The target is a PspA/IM30 family protein from Cyanophyceae.

Target sequence: MYWLMGEKAGRTIAGTWNWLWGMPVESGGKVAVAVAEESLQSMQESVQKLAQAVAMQEGSYKIAKNKYEAKVKELQTLEQQANIAQRSGNPEAARMAMTKAIQTEQILPKLEEMVNQAQTSVNASKDKLNRERMKLETYKADMQKYERYVRGE

Starting binder sequence: DEFEELADEAEADPGSGDPRAELRRELRRLMKVRAQLKDALRELLAEFEEEEEPAPDDPDKKKKIKALPILIKIIKAAIEIMVDMPKIIIALL

Modelled complex:
Amino acid sequence: MYWLMGEKAGRTIAGTWNWLWGMPVESGGKVAVAVAEESLQSMQESVQKLAQAVAMQEGSYKIAKNKYEAKVKELQTLEQQANIAQRSGNPEAARMAMTKAIQTEQILPKLEEMVNQAQTSVNASKDKLNRERMKLETYKADMQKYERYVRGE
Amino acid sequence: DEFEELADEAEADPGSGDPRAELRRELRRLMKVRAQLKDALRELLAEFEEEEEPAPDDPDKKKKIKALPILIKIIKAAIEIMVDMPKIIIALL
């Protein structure tokens, strides 16, 4: 394995490989160190991109929550308008406000369910991403410790 | 072929501002890295399995042989991260 790599530097990770040539590990071990270092960089980039995606998901949740809360307030306003119109002797206005209030009330349970599902999804995504960040920090620390051990530091 | 693969990838997603397209590219990239880690682990385990001679008389070689299990443990940990991180991407899609 070591001889196959020494004759032709066919790998595209040339910079990483140059410092590994002095190690008394079989060529498979040197490839594995290079793969481990490259994978750390890839995972760090992925964590950053996933954090942005989760932030967008949270923004969408907040928009949905605000729409739901606005509809609750609209229902309360319509019910009060219906009561005022009835007490003022305006039954046509009371009937129109009541009709809109009924229509608004009918959609609220679905909106609430959508908001609750979005909240649960965002929280789950955040928790999973935080766990992966912690694993990645341990991996990074372990790689640094391995490199110091091998170099005699 | 590496050039053909890069050209296909560029042509398949010319409007790279789409967040879902970006997540799909990330998933493909992570699956490639996971495959490389698994191949590296197989190679390391084969080297560890061939370790029949009990004691080299070279202190530096003995130190590097003791380092092999540490590297195996590190690669296994990376593979575990690569199991879970794609799942997060899929959930966001």

Every structure and binding effect described here is predicted by computation, not measured.

## Variant 1

Binder arginine 29 changes to lysine, and lysine 63 to arginine. Arg29 hydrogen-bonds to target Ser42 and Ser46 and pairs with Glu45, close to Lys49; Lys63 bonds to the backbone of target Tyr149.

The variant ranks better and becomes the template, the best design so far and the basis for further edits. Lys29 keeps the salt bridge without the hydrogen bonds, while Arg63, in a shifted pose, bonds to the backbone of target Val150 and touches Gly152. Arginine's longer reach may help, but the edits are not tested separately.

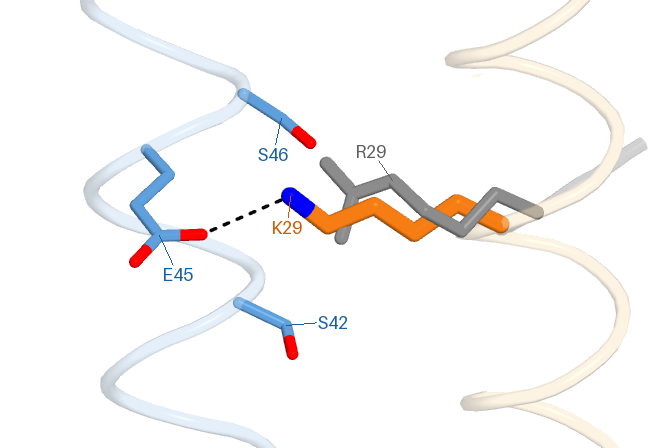
Arginine 29 (gray, overlaid on the new pose) to lysine (orange), with target Ser42, Glu45 and Ser46 (blue). Dashes in these pictures mark polar contacts in a single prediction; the text follows the consensus of the predictions, so the two can differ.

## Variant 2

Glutamate 53, a loop residue without stable target contacts, changes to glutamine, and isoleucine 74 to tyrosine. Ile74, in helix 3, nestles among target Tyr139, Asp142, Met143 and Tyr146.

The pair is predicted to impair binding. The binder moves and Tyr74 retains only Asp142 and Tyr146, suggesting that the ring fits this site poorly.

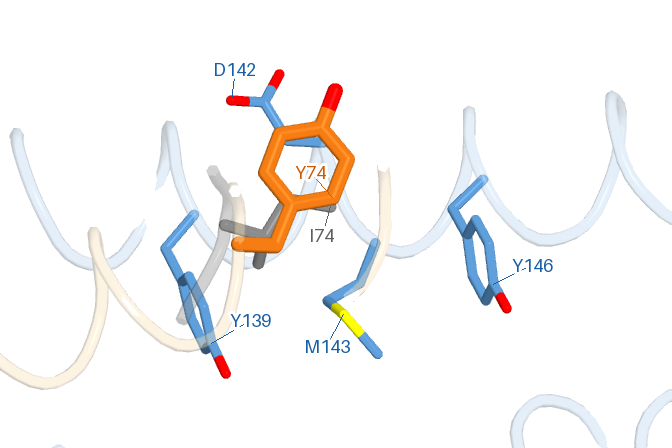
Isoleucine 74 to tyrosine, with target Tyr139, Asp142, Met143 and Tyr146.

## Variant 3

The edits are leucine 23 to methionine and methionine 82 to tryptophan. The original residues touch target Ala53 and Met43, respectively.

This variant is expected to be a weaker binder. Met23 adds target Leu50 and Trp82 keeps Met43, but other contacts disappear, including binder Ile74 with target Tyr146. Tryptophan's bulk may disturb neighboring packing.

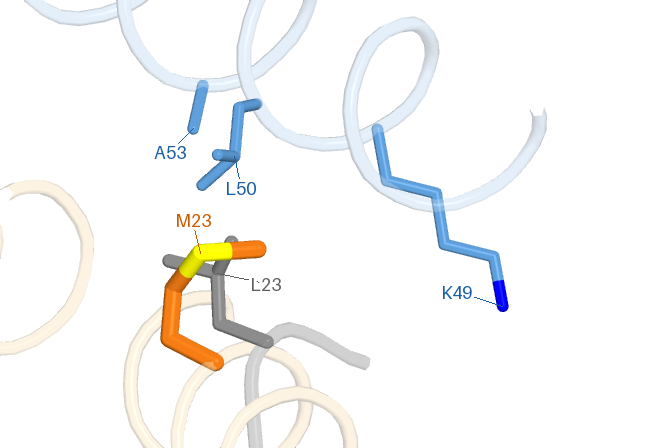
Leucine 23 to methionine, with target Lys49, Leu50 and Ala53.

## Variant 4

Proline 19 to isoleucine accompanies isoleucine 74 to tyrosine. Pro19 rests on target Met56, and Ile74 on the patch around target Met143.

The result ranks far worse. Ile19 keeps Met56, while Tyr74 again loses Met143 as the pose shifts. The repetition casts suspicion on tyrosine, although it is never tested alone.

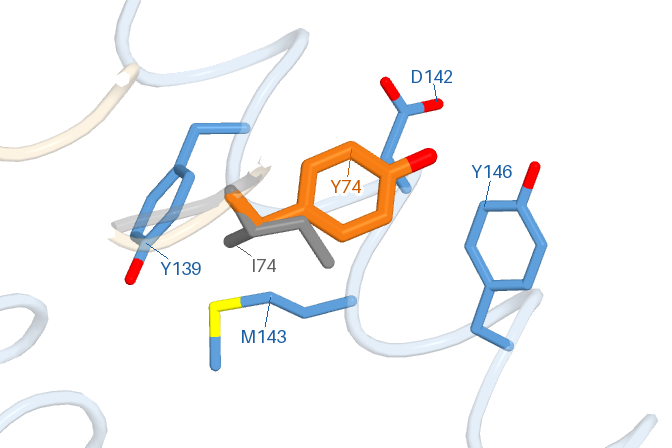
Isoleucine 74 to tyrosine, beside target Tyr139, Asp142, Met143 and Tyr146.

## Variant 5

Glutamate 22, which has no lasting target contact, changes to lysine, and leucine 71 to valine. Leu71 spans target Gly29, Val33 and Tyr146.

Together they are predicted to be very harmful. Val71 reaches only Tyr146 and the binder repositions, possibly because valine is too short to bridge these target segments.

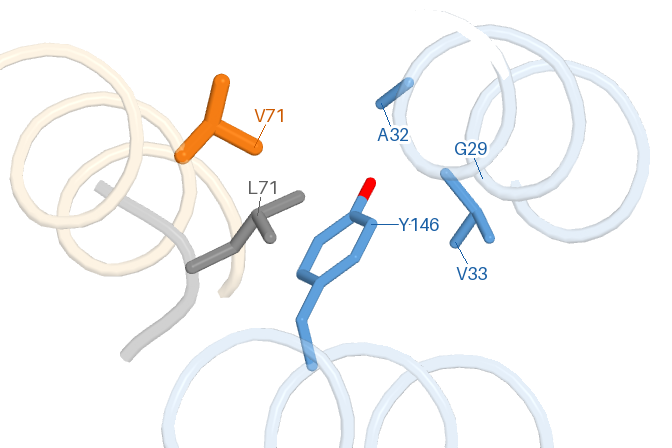
Leucine 71 to valine, with target Gly29, Val33 and Tyr146.

## Variant 6

This variant combines glutamate 26 to lysine with alanine 67 to aspartate. Glu26 hydrogen-bonds to target Ser46 and forms a salt bridge with Lys49; Ala67 lies against target Tyr146 and Tyr149.

It ranks far worse, and no reliable binding arrangement emerges. Repulsion from Lys49 and burial of a charge against the rings are both plausible causes.

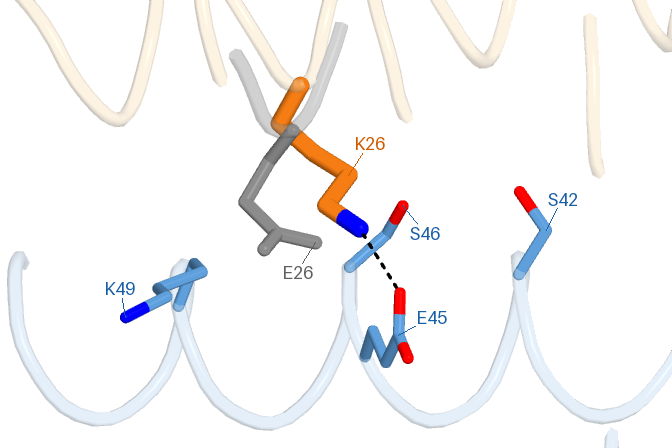
Glutamate 26 to lysine, with target Glu45, Ser46 and Lys49.

## Variant 7

Valine 33, which touches target Ser39, changes to asparagine, and alanine 67, beside target Tyr146 and Tyr149, to tryptophan.

A much weaker binder is expected, and its placement on the target is uncertain. Tryptophan may crowd the tyrosines, or asparagine may bury an unpaired polar group.

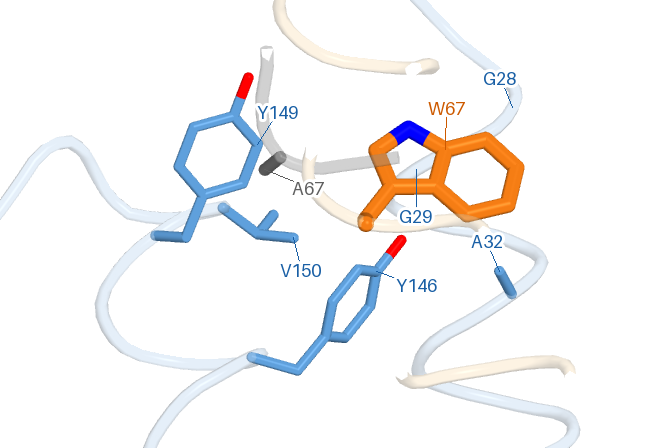
Alanine 67 to tryptophan, with target Gly29, Tyr146 and Tyr149.

## Variant 8

The edits are proline 19 to glutamine and isoleucine 88 to leucine. Pro19 contacts target Met56, and Ile88 target Leu50 and Lys128.

They are predicted to be harmless but bring no gain, so the template stays. Gln19 adds target Ala53, and Leu88 adds target Ser125 and Leu129. Packing lost by binder Ile81 and Met85 may offset these additions.

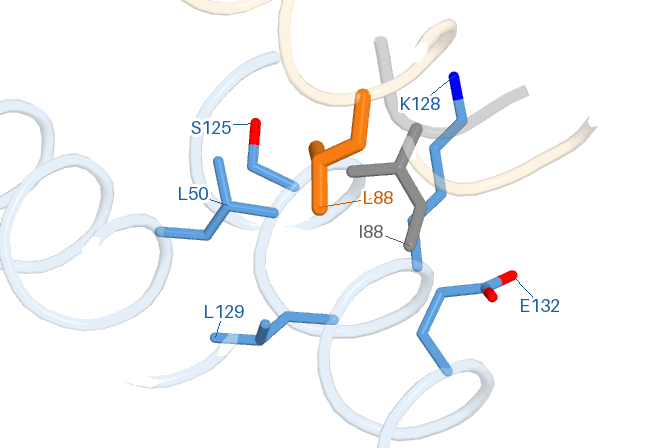
Isoleucine 88 to leucine, with target Leu50, Ser125, Lys128 and Leu129.

## Variant 9

Glutamate 47 changes to serine, and leucine 71 to arginine. Glu47 touches target Gly28, while Leu71 links target Gly29, Val33 and Tyr146.

These edits are predicted to impair binding severely. In an altered pose, Ser47 meets target Thr16, and Arg71 touches target Leu20 and hydrogen-bonds to Tyr146. Binder helix 2 loses target Ala32 and Val35, perhaps because a charge disrupts this nonpolar region.

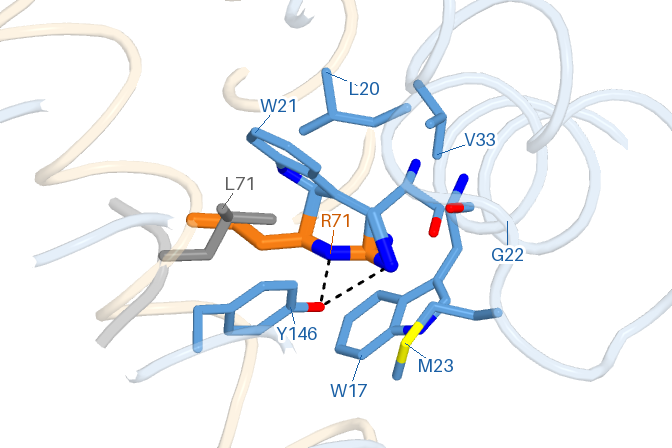
Leucine 71 to arginine, with target Leu20, Val33 and Tyr146.

## Variant 10

In helix 2, leucine 37 changes to glutamate and aspartate 39 to tyrosine. Leu37 lies against target Ser39; binder Asp39 has no consistent target partner.

The variant ranks worse. Glu37 only grazes target Gly6, Tyr39 stays unengaged, and the displaced binder loses its Glu26 hydrogen bond to target Ser46. A carboxylate probably substitutes poorly for leucine's nonpolar surface.

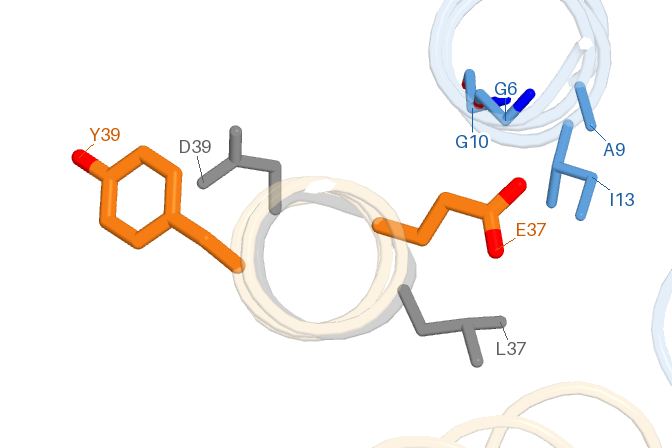
Leucine 37 to glutamate and aspartate 39 to tyrosine, overlaid in the new pose, with target Gly6, Ala9, Gly10 and Ile13.

## Variant 11

Proline 19, next to target Met56, changes to glutamine, and the unengaged aspartate 39 to alanine.

Predicted binding is essentially unchanged, and the template is retained. Gln19 again touches target Ala53 and Met56, and Ala39 brushes target Leu20. Both positions appear peripheral.

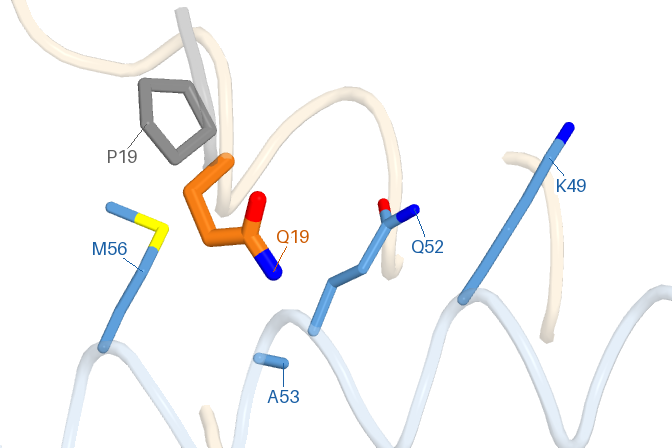
Proline 19 to glutamine, with target Ala53 and Met56.

## Variant 12

Glutamate 50 to glycine is paired with arginine 63 to alanine. Loop residue Glu50 makes no stable target contact, whereas Arg63 engages the target's Val150 backbone and Gly152.

The combination is predicted to be harmful. Ala63 scarcely reaches target Tyr149, and binder Lys64 and Ala67 lose contacts as the pose changes. Removing the hydrogen bond may loosen this end, though a more flexible loop could contribute.

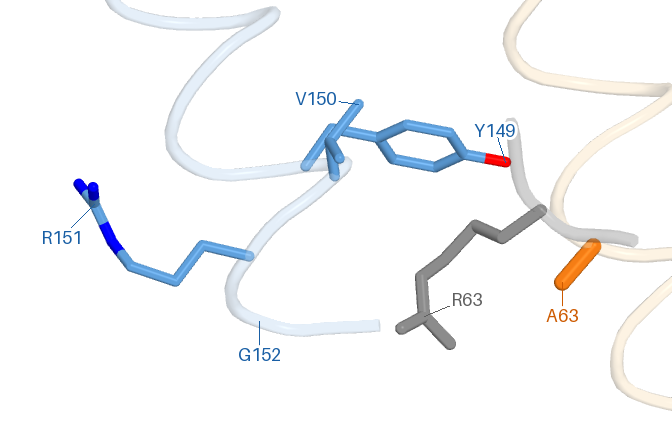
Arginine 63 to alanine, with target Tyr149, Val150 and Gly152.

## Variant 13

Arginine 63 changes to phenylalanine, and leucine 92 to threonine. Arg63 holds target Val150 and Gly152; Leu92, at the other end of helix 3, touches target Val54.

This is expected to be a far weaker binder. Phe63 lies against target Pro24, Tyr149 and Val150 without a hydrogen bond, Thr92 loses Val54, and the pose shifts. Both ends of the helix probably lose anchorage.

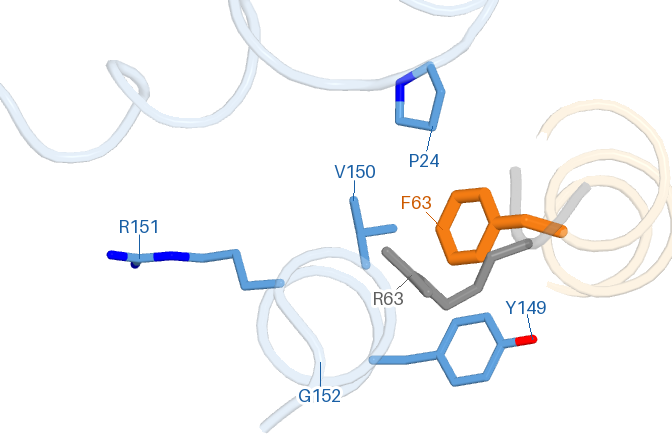
Arginine 63 to phenylalanine, with target Pro24, Tyr149 and Val150.

## Variant 14

The edits are arginine 63 to methionine and isoleucine 89 to leucine. Arg63 bonds to target Val150, and Ile89 contacts target Leu50.

The design ranks worse. Leu89 preserves its contact, while Met63 meets target Tyr149 and Glu153. Methionine is long and flexible, but its side chain donates no hydrogen bond, which may explain the decline.

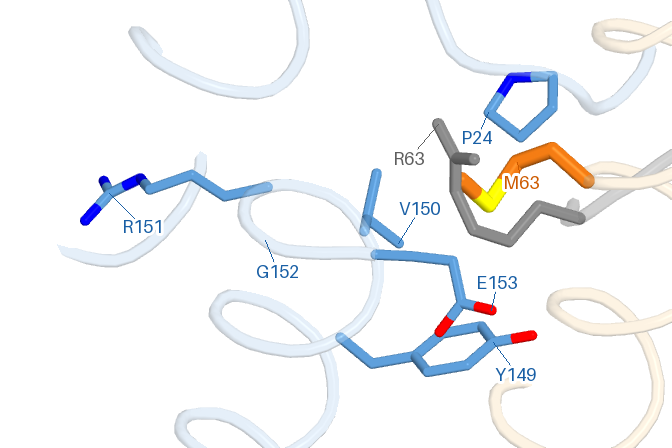
Arginine 63 to methionine, with target Tyr149, Val150 and Glu153.

## Variant 15

Glutamate 47, beside target Gly28, changes to proline, and arginine 63, at target Val150 and Gly152, to tryptophan.

The edits are predicted to impair binding. Pro47 loses steady contact, and Trp63 settles on target Gly29 in a different pose. The missing backbone bond may matter again, and proline may distort helix 2.

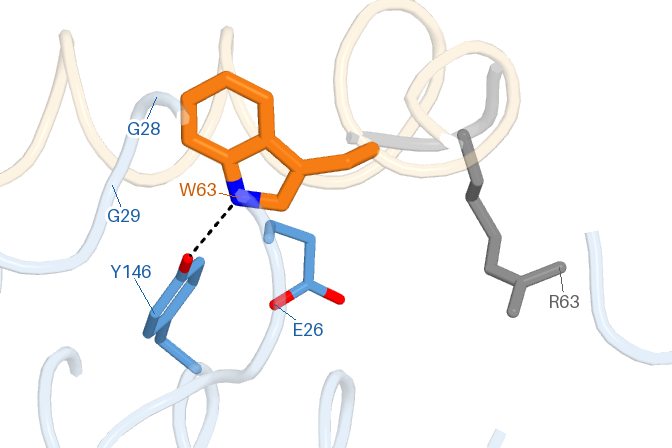
Arginine 63 to tryptophan, overlaid in the new pose, with target Gly28, Gly29 and Tyr146.

## Variant 16

In helix 3, methionine 82 changes to valine and methionine 85 to leucine. Met82 touches target Met43, and Met85 touches target Ser46, Val47 and Glu132.

The variant is expected to be a stronger binder and becomes the template. Val82 keeps Met43, Leu85 trades Ser46 for Met43, and binder Asp84 gains contact with target Glu132. Branched, less flexible side chains may enclose Met43 at a lower entropic cost, though neither edit can be credited alone.

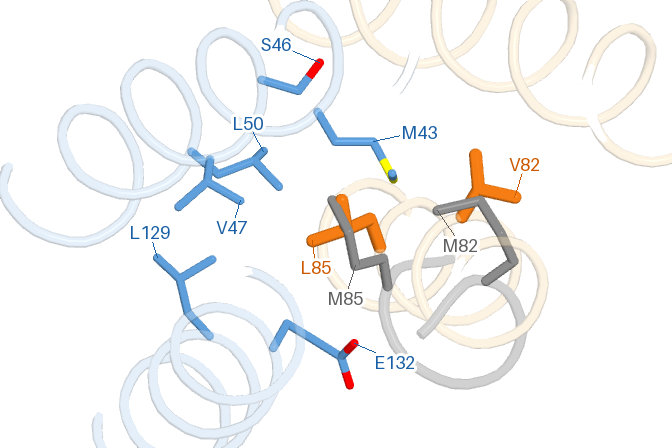
Methionine 82 to valine and methionine 85 to leucine, with target Met43, Ser46, Val47 and Glu132.

## Variant 17

Glutamate 22, without a regular target partner, changes to aspartate, and alanine 67, against target Tyr146 and Tyr149, to proline.

The variant ranks about the same and is not adopted. Pro67 keeps both tyrosines, probably because it is compact and nonpolar. Binder Arg63 loses target Val150 and Gly152, and the contacts do not explain why this carries no apparent cost.

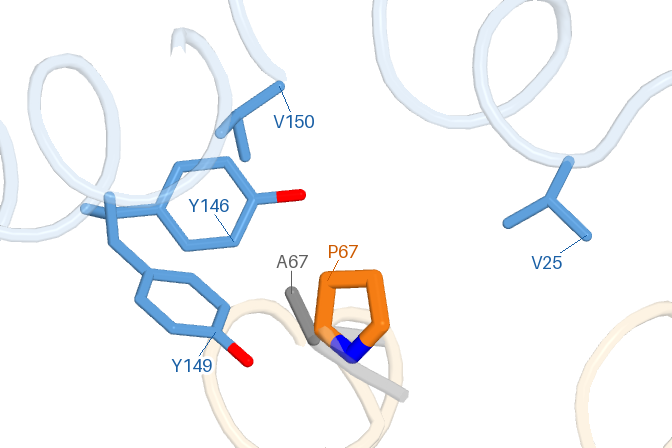
Alanine 67 to proline, with target Tyr146, Tyr149 and Val150.

## Design preferences

Variant 16 is the best overall and ranks far better than the start. It carries arginine 29 to lysine, lysine 63 to arginine, methionine 82 to valine and methionine 85 to leucine.

Final binder sequence: DEFEELADEAEADPGSGDPRAELRRELRKLMKVRAQLKDALRELLAEFEEEEEPAPDDPDKKRKIKALPILIKIIKAAIEIVVDLPKIIIALL

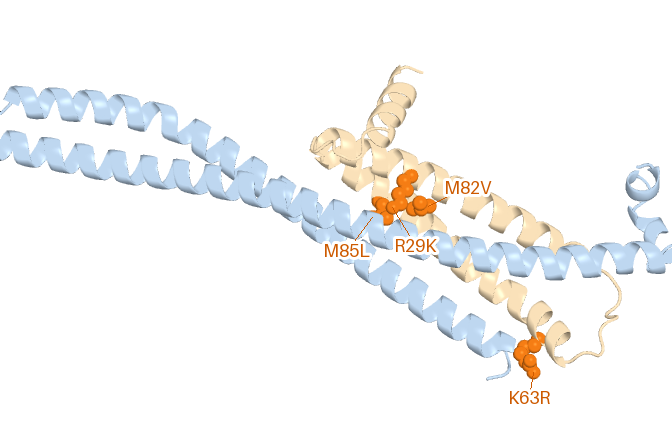
The final complex, with the target pale blue, the binder pale orange and the changed side chains as orange spheres.

The predictions favor an aliphatic face on binder helix 3: a compact residue at 67 against target Tyr146 and Tyr149, Leu71 and Ile74 against target Met143 and Tyr146, and Val82 and Leu85 around target Met43. Binder positions 88, 89 and 92 extend this face over target Leu50 and Val54. Helix 2 supplies nonpolar Val33 and Leu37, with Glu26 and Lys29 complementing target Lys49 and Glu45. At binder position 63, arginine is preferred, although its bond to the target backbone may not be indispensable.

Because all edits come in pairs, individual penalties remain inferences. The predictions disfavor large aromatics at binder positions 67, 74 and 82, charges at 37, 67 and 71, a positive charge at 26, a shortened side chain at 71, and polar replacements at 33 and 92.